# Edits to a minibinder against an Azospirillum esterase/acetylhydrolase

Target, an esterase/acetylhydrolase from Azospirillum: MPLPHLSQRIAAGLPVRIVAIGSSSTAGAGASAPDRAYPARLAHYLGERFRNAEVMVLNRGINGETDDQTERRLDADALSAKPDLVIWQVGANTALRDGDQELSERSVRQGVARLRAAGVDVALMDLQYAPRMLEKAGAAPMLARIAGIAADQHVGLFRRFDAMRSLVEKRGMAMTDLIGPDGVHQNDGGYDCVARLLAAGIEDAVSIHNSGLGR

Starting minibinder, 67 residues: MSEEEEDKGLFINPEEGGIDPEEAEGLLELLAKQAKSFEEFLKWARAYRINLSEEELRELYEELKKR

Computed backbone of the complex, before any changes:
């Protein structure tokens, strides 16, 4: 059950607090304004999908962070807000910089374990589908590491890389509809699309829980 | 296509089964392109819990390498 706490609060019509934490893709690098970054757009779409609950999404992104840096601030910047769900965007800077993927994996595993021990739902978000990421030999192994973490620790995974790839390669969008001129960071369209798909995935997970298991 | 079909498999629930290969087509193409061997491809595909046998993954790997 990847989102049991969130699902229970939604079913009860109680206020929901989500923390989005991570690096540039969370902070909103490339967006025209803070309200165009994915956390703000996610709050909008979740509000549409869960009309009987107030949904707040807090942005705790910091440009340039690696996963070990984000892990060190999980208490101060995520748990202190008493969230129902933490969405942790991981791996991107390590993959882009040919960095230490073992350190990234250990840090994310430790951080996920800490968040779960605090009773918080967790979902990971993987790499962006972007020209400069596609050039990196480290992209595939990082994607596999992130998927393995989510599976091993029984948390949600939003497959951002494949979601964005599908928009471009199967649904006729141009890469420039999603990624800005630096070939790395999402633009407003990219953040909006990611938020819309993530909201749909969260709603689907909540719907499965509330229709089949919970009372 | 409906939004529900387009969103299938994008958010993995780890308490359910694995991913069907049609839900991960682009991921599998990337993994095959970047893998140095079938063994590496298999390791990565298993991390994603792709719903294929090792034999089916080998056939898929060989097909994807031809592209």
């Amino acid at each position: 059950m990847p989102l049991p706490h969130l699902s229970q609060r939604i079913a009860a019509g109680l206020p929901v607090r989500i923390v989005a934490i991570g690096s540039s893709s969370t902070a909103g690098a490339g967006a025209s304004a803070p309200d165009r970054a994915y956390p703000a757009r996610l709050a909008h779409y979740l509000g549409e999908r869960f009309r009987n609950a107030e949904v707040m999404v807090l942005n705790r992104g910091i440009n340039g962070e690696t996963d070990d840096q984000t892990e060190r601030r999980l208490d101060a910047d995520a748990l202190s807000a008493k969230p129902d769900l933490v969405i942790w965007q991981v791996g991107a800077n390590t993959a882009l910089r040919d960095g230490d993927q073992e350190l990234s994996e250990r840090s994310v595993r430790q951080g996920v374990a800490r968040l779960r021990a605090a009773g918080v739902d967790v979902a990971l978000m993987d790499l962006q589908y972007a020209p400069r990421m596609l050039e990196k030999a480290g992209a595939a192994p990082m994607l596999a590491r992130i998927a393995g973490i989510a599976a091993d620790q029984h948390v949600g995974l939003f497959r951002r890389f494949d979601a964005m790839r599908s928009l471009v390669e199967k649904r006729g969008m141009a890469m420039t509809d999603l990624i800005g001129p630096d070939g790395v960071h999402q633009n407003d369209g990219g953040y909006d699309c990611v938020a819309r798909l993530l909201a749909a995935g969260i709603e689907d997970a909540v719907s499965i829980h509330n229709s089949g298991l919970g009372r | 296509m409906s939004e529900e079909e387009e969103d299938k498999g994008l958010f993995i629930n780890p308490e359910e089964g694995g991913i069907d290969p049609e839900e991960a087509e682009g991921l599998l193409e990337l993994l095959a392109k970047q893998a140095k061997s079938f063994e590496e491809f298999l390791k990565w595909a298993r991390a994603y819990r792709i719903n294929l046998s090792e034999e089916e993954l080998r056939e898929l790997y060989e097909e994807l390498k031809k592209r």

The site centred on a target strand, G156 to F158, and the adjoining R159. Binder residues 10 and 12 formed backbone hydrogen bonds with this stretch, while binder F11 lay among hydrophobic target residues including L3, F158 and L198. The binder's second and third helices covered a helical target patch of A140, L143, A144 and A147. Charged target residues, among them D162, R165, K170 and R171, lay nearby.

All structures and binding effects described here were computed rather than measured, so however plausible, they remain predictions. Each mutant was made from, and compared with, the best design at that point, called the parent sequence.

## E23→M

With E23→M in helix 2, the binder was predicted to bind about equally well. E23 had made a backbone hydrogen bond with target R159, whereas methionine only grazed that residue, suggesting that the bond contributed little. The edit was not kept.

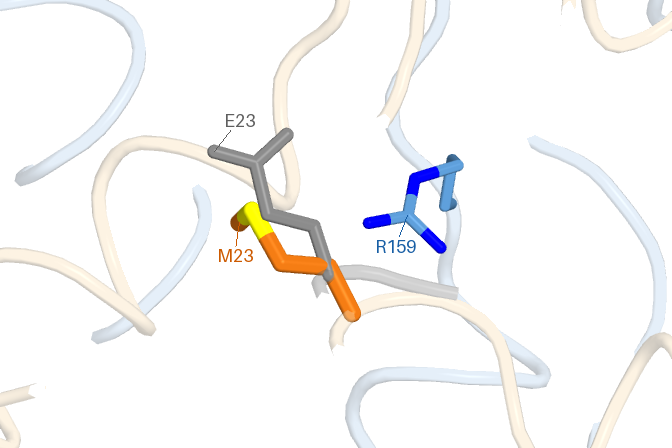
E23→M beside target R159, with the old side chain in gray, the new one in orange and target residues in blue. Throughout, dashed lines are the polar contacts of just the one model drawn; the text counts only contacts that most of the models share.

## E6→F

For E6→F in helix 1, predicted binding stayed level with the parent sequence. Phenylalanine exchanged a salt bridge to target R171 for packing against target S166, L167, R171 and L197. Either the exchange was even or the position mattered little, and E6 stayed.

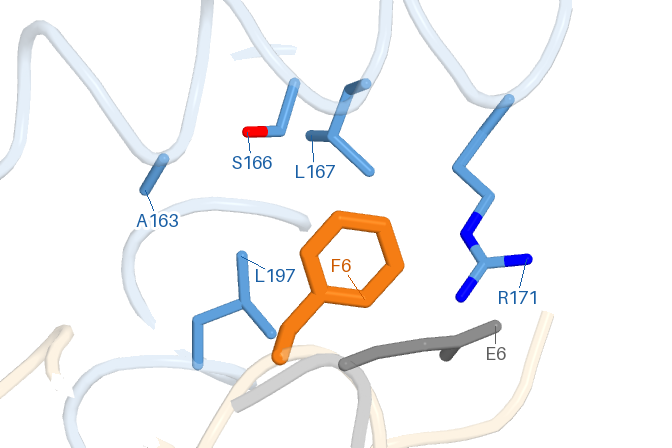
E6→F with target S166, L167, R171 and L197.

## F11→Y and I12→R

What the loop edits F11→Y and I12→R did together was reduce predicted binding. F11 had nestled against target L3, A123, G156 to F158, L198 and G201, and I12 had lain against target L157 and R159. Neither new residue could be placed reliably. A tyrosine hydroxyl may be costly in such nonpolar surroundings, but the effects of the two edits could not be separated. Both were dropped.

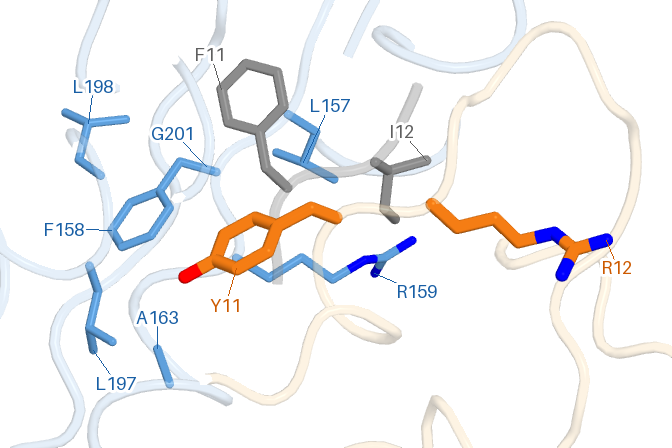
F11→Y and I12→R with target L157, F158, R159, L198 and G201.

## E3→D

In a word, the prediction for E3→D was neutral. E3, in helix 1, had formed salt bridges with target R49 and R196. Aspartate kept the charge on a shorter side chain, but its position was too uncertain to tell whether the bridges survived. The parent sequence was retained.

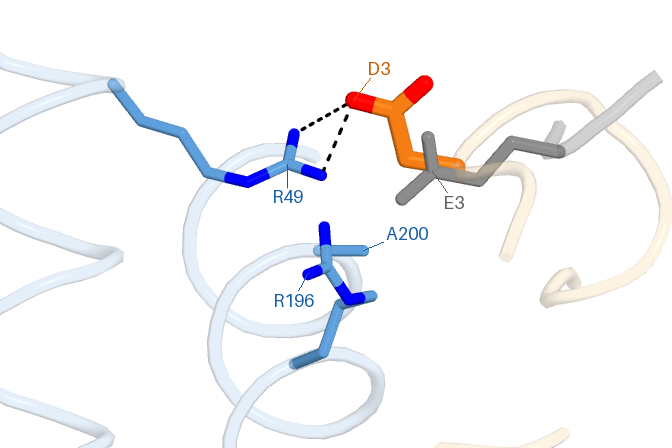
E3→D with target R49, R196 and A200.

## L10→F and E23→D

Adding L10→F and E23→D was predicted to make binding tighter. In helix 1, position 10 kept its backbone hydrogen bond with target R159 and its contact with target A163, while the ring exchanged target L197 for F158, D162 and S166. D23 preserved the backbone hydrogen bond that E23 had made with target R159. Elsewhere, binder D7 gained a salt bridge with target R196, and binder K8 met target A200 and D204.

Broader aromatic packing was a plausible cause, although neither edit was tested alone. Both entered the parent sequence.

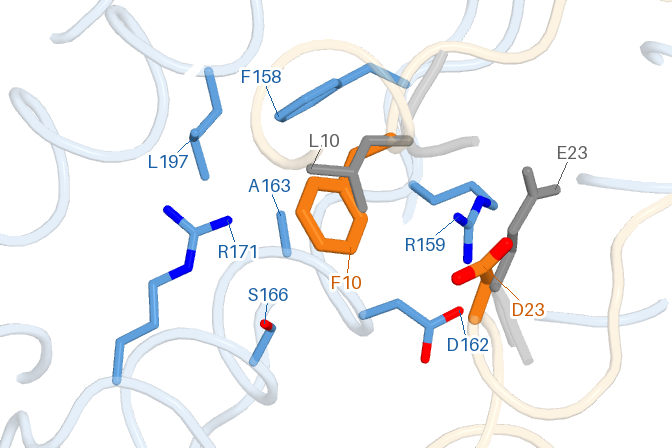
L10→F and E23→D with target F158, R159, D162, A163 and S166.

## W44→F

With W44→F in helix 3, the binder was expected to bind about as well as before. The smaller ring still covered target P141 and A144 but no longer reached A140. Other contacts shifted both ways: binder Y48 gained a hydrogen bond to target D162, for example, while binder A47 left target A144. These changes may have cancelled out, and W44 stayed.

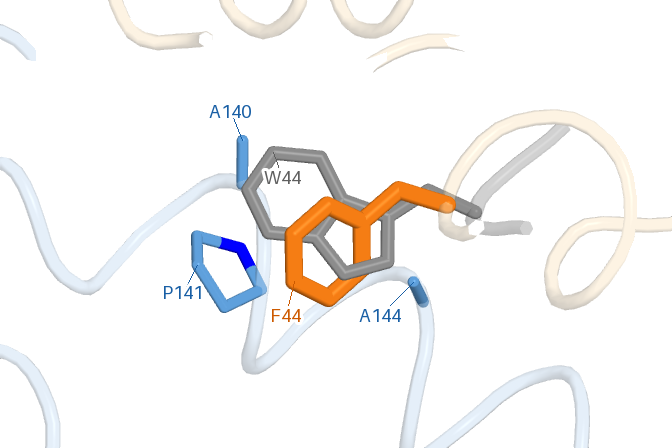
W44→F with target A140, P141 and A144.

## L31→F

For L31→F in helix 2, predicted binding improved greatly over the parent sequence. Leucine had reached only target A140, whereas phenylalanine spanned A140 and A144. Small alanine side chains leave a shallow nonpolar surface, which a flat ring probably covered more fully. Binder Y48 also shifted from target L143 and A144 to R159. The edit was carried forward.

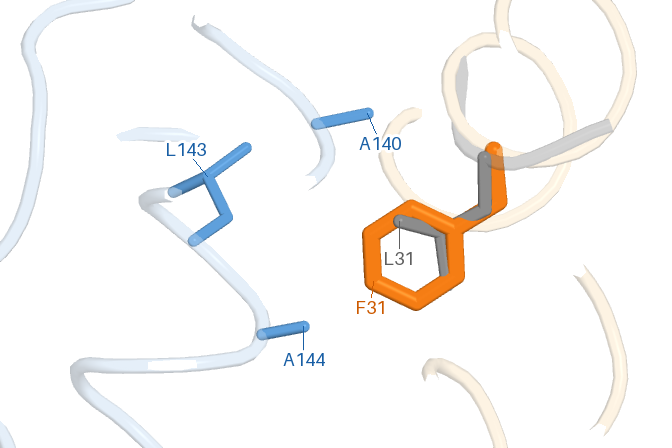
L31→F with target A140, L143 and A144.

## Y48→F

The effect of Y48→F, in helix 3, was to reduce predicted binding. Tyrosine had rested against target A147 and R159, and phenylalanine kept both while adding L143 and A144, so the contacts did not explain the loss. The hydroxyl may have suited the polar surroundings of target R159 and D162. Y48 was retained.

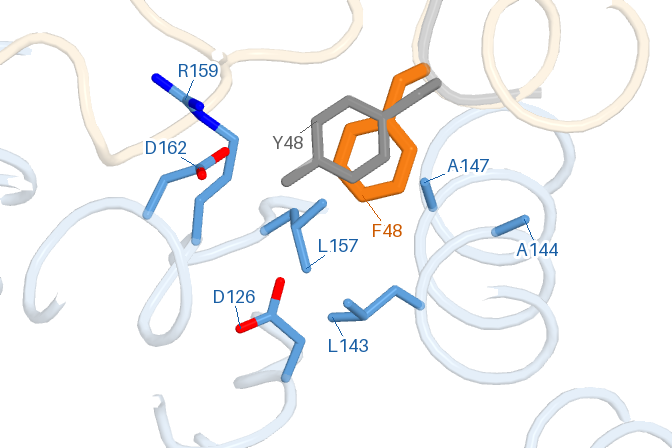
Y48→F with target L143, A144, A147, R159 and D162.

## E25→Y

Summed up in a word, the prediction for E25→Y was worse. In helix 2, E25 had formed salt bridges with target R165 and K170, whereas tyrosine only brushed R165. The bulky ring apparently offered little in place of those interactions, though the lost charge was not necessarily the cause. The edit was discarded.

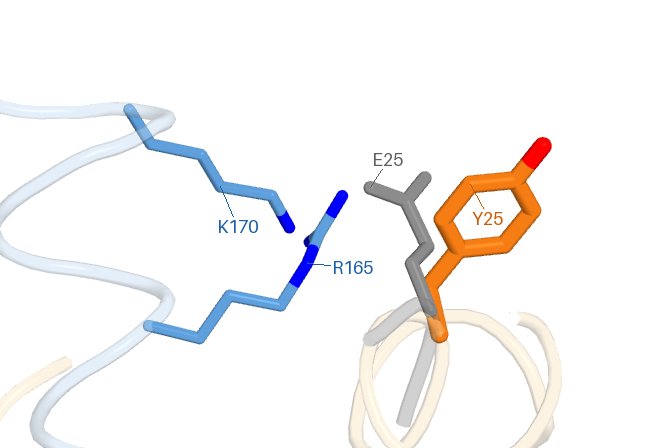
E25→Y with target R165 and K170.

## I12→K

Introducing I12→K into the loop made modelled binding tighter. Lysine kept the backbone hydrogen bond with target L157 but gave up isoleucine's packing against target L157 and R159. Elsewhere, binder R49 gained a salt bridge with target D152. The local contacts did not account for the gain, which may have been indirect. K12 joined the parent sequence.

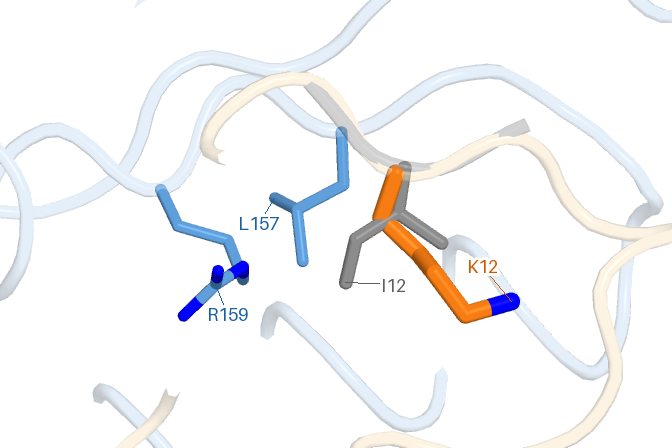
I12→K with target L157 and R159.

## L27→F

With L27→F in helix 2, the binder was predicted to bind far worse. Leucine had lain against target L143 and made a backbone hydrogen bond with target D162. Phenylalanine touched target L143, R159, F161 and D162, but the hydrogen bond was gone. The extra contacts probably reflected crowding in a space suited to leucine, and L27 stayed.

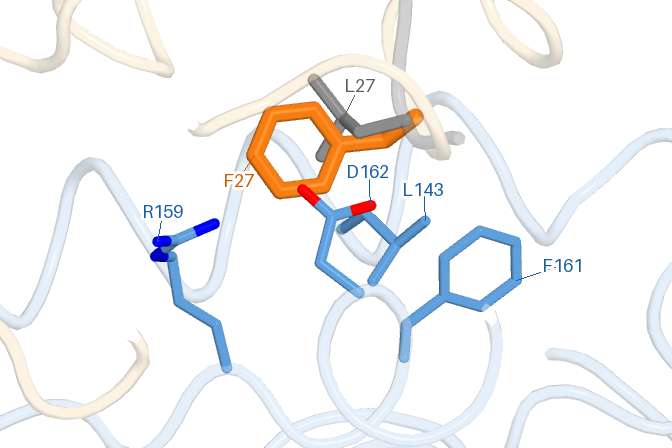
L27→F with target L143, R159, F161 and D162.

## K12→I and F31→W

For K12→I with F31→W, predicted binding deteriorated sharply relative to the parent sequence. Isoleucine regained its packing against target L157 and R159. Tryptophan still covered target A140 and A144 and added a hydrogen bond to the A140 backbone. However, binder G26 and L27 lost their backbone hydrogen bonds with target D162, and binder Q34 lost its bond to target A140.

Reversing the favorable edit at position 12 probably contributed, and the larger ring may have displaced helix 2, but F31→W was not tested alone. Neither edit was kept.

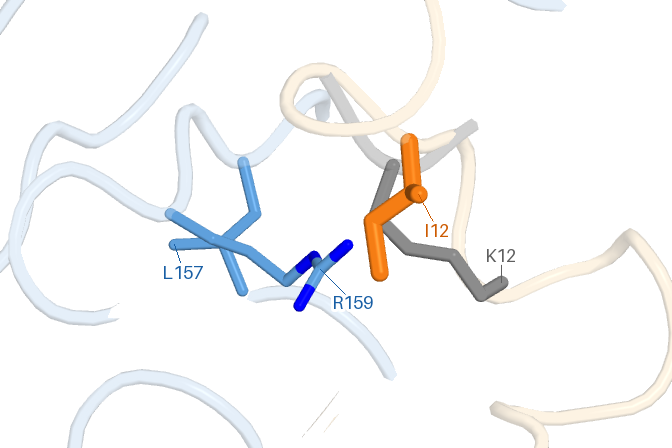
K12→I with target L157 and R159.

## G26→F

What G26→F did was weaken computed binding. This helix 2 glycine had made a backbone hydrogen bond with target D162. With phenylalanine, that bond moved to target R165, and the residue lay against target R165, S166, E169 and K170. Binder E25 lost its salt bridge to target R165, and binder I19 left target R159. Glycine likely allowed a close approach that the ring prevented, and it was retained.

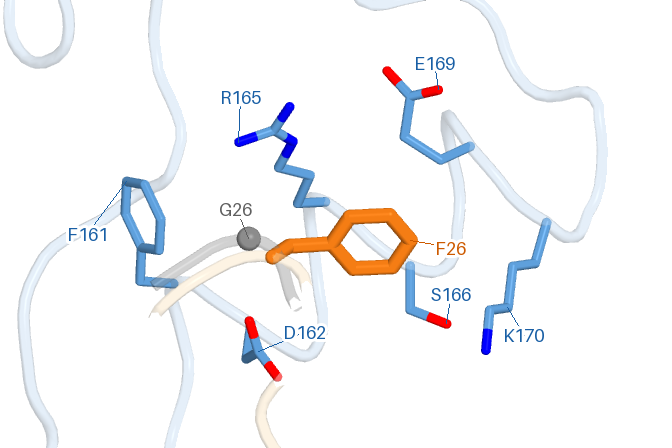
G26→F with target D162, R165, S166, E169 and K170.

## E25→V

The predicted effect of E25→V was, in a word, neutral. Valine replaced the salt bridges to target R165 and K170 with packing against R165. The charge thus seemed dispensable, and tyrosine's earlier penalty may have come from its size or poor packing. The parent sequence was unchanged.

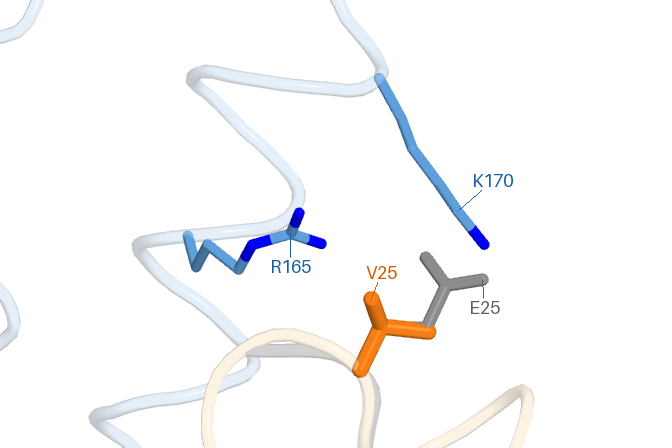
E25→V with target R165 and K170.

## E6→R

Adding E6→R made no appreciable difference to predicted binding. By this stage E6 made only glancing contact with target R171, as did the arginine. Tolerance of both a charge reversal and the earlier aromatic ring suggested a peripheral position. E6 stayed.

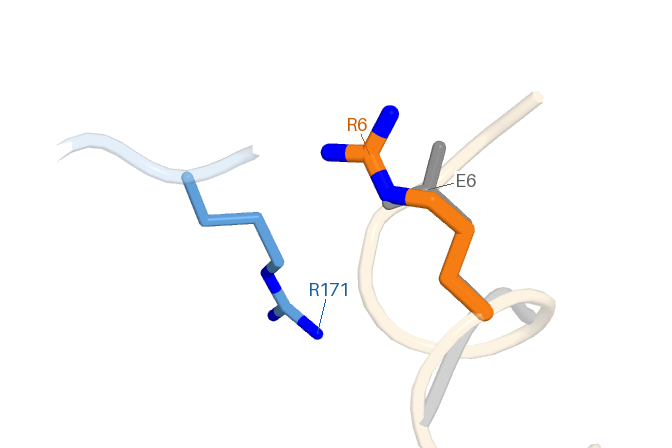
E6→R with target R171.

## A24→L

With A24→L in helix 2, the binder was expected to bind much more weakly. Alanine had scarcely met target R159 and D162, whereas leucine pressed against R159. Binder I19 lost its contact with that arginine, binder E25 its salt bridge with target R165, and binder G26 its hydrogen bond with target D162. The larger side chain may have acted as a wedge, and it was not kept.

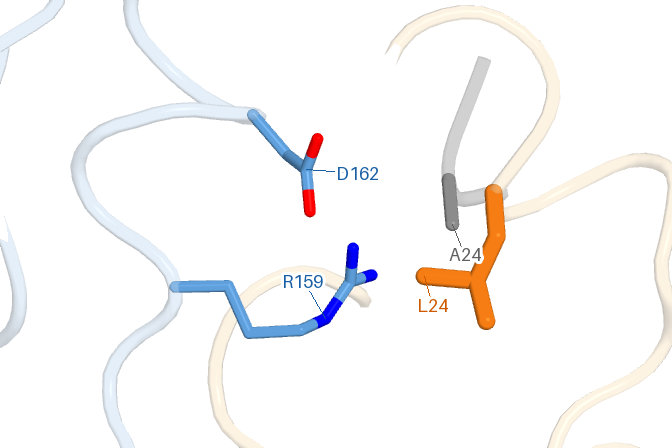
A24→L with target R159 and D162.

## L30→A

For L30→A in helix 2, predicted binding fell far below that of the parent sequence. Leucine had fitted against target A139, A140 and F161, while alanine hardly reached A140. Binder G26 also lost its hydrogen bond with target D162. Shortening the side chain probably left a hydrophobic hollow unfilled. L30 was retained.

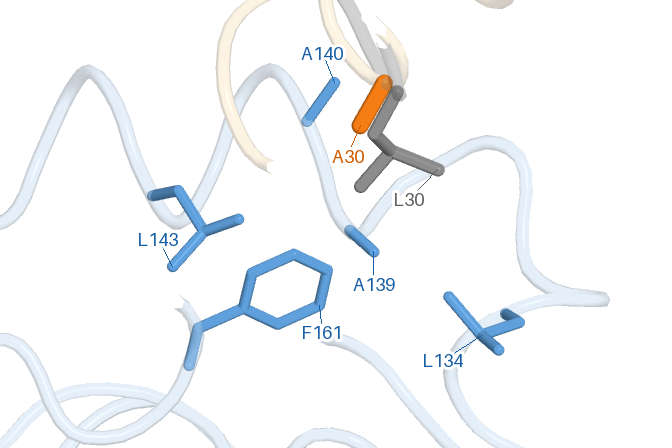
L30→A with target A139, A140 and F161.

## E15→Q and A47→V

Together, E15→Q and A47→V left predicted binding essentially as it was. In the loop, glutamine kept glutamate's packing against target M1 and its hydrogen bond to that residue's backbone. In helix 3, valine met target A144 as alanine had, and binder Y48 gained contact with target L143. The largely preserved contacts were consistent with the outcome, and neither edit was adopted.

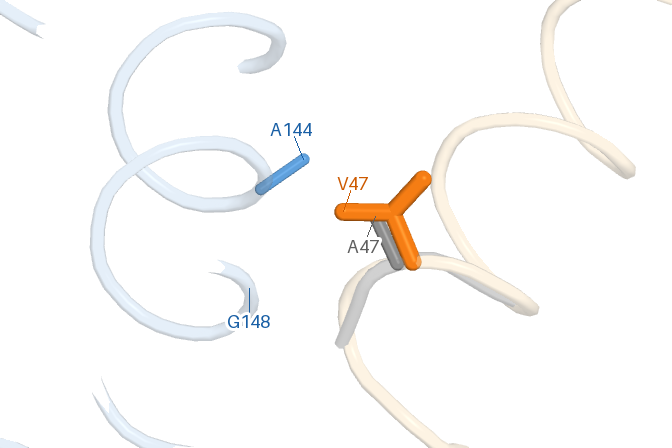
A47→V with target A144 and G148.

## The design with L10→F, I12→K, E23→D and L31→F

The best design overall carried these four edits. It was predicted to bind far better than the starting minibinder, and its interface was modelled with confidence.

Final sequence: MSEEEEDKGFFKNPEEGGIDPEDAEGLLELFAKQAKSFEEFLKWARAYRINLSEEELRELYEELKKR

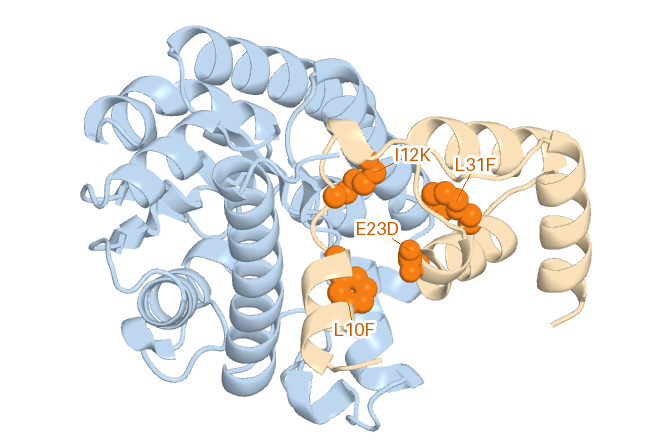
The whole final complex, with the target in pale blue, the binder in pale orange and the side chains that differ from the start as orange spheres.

## What the predictions favored at this site

Along the target strand, the predictions favored backbone pairing of binder positions 10 and 12 with target R159 and L157, with binder F11 in the hydrophobic pocket. Lysine was preferred to isoleucine at position 12, and phenylalanine at 10 was favored in combination with aspartate at 23.

Over the target's alanine-rich helix, they favored closely sized binder side chains: leucine at 27 and 30, phenylalanine at 31 and tyrosine at 48. Near target R159 and D162, they favored keeping binder A24 and G26 small. Binder positions 3, 6, 15, 44 and 47 tolerated the replacements tried, and position 25 accepted glutamate or valine.

The changes to avoid, by these predictions, were added bulk at binder positions 24, 26 and 27, truncation at 30, tyrosine at 25, loss of the hydroxyl at 48, and the pairs F11→Y with I12→R and K12→I with F31→W. Extra contacts alone did not ensure a predicted gain, and every mutant with a large predicted loss had given up a backbone hydrogen bond between binder helix 2 and target D162.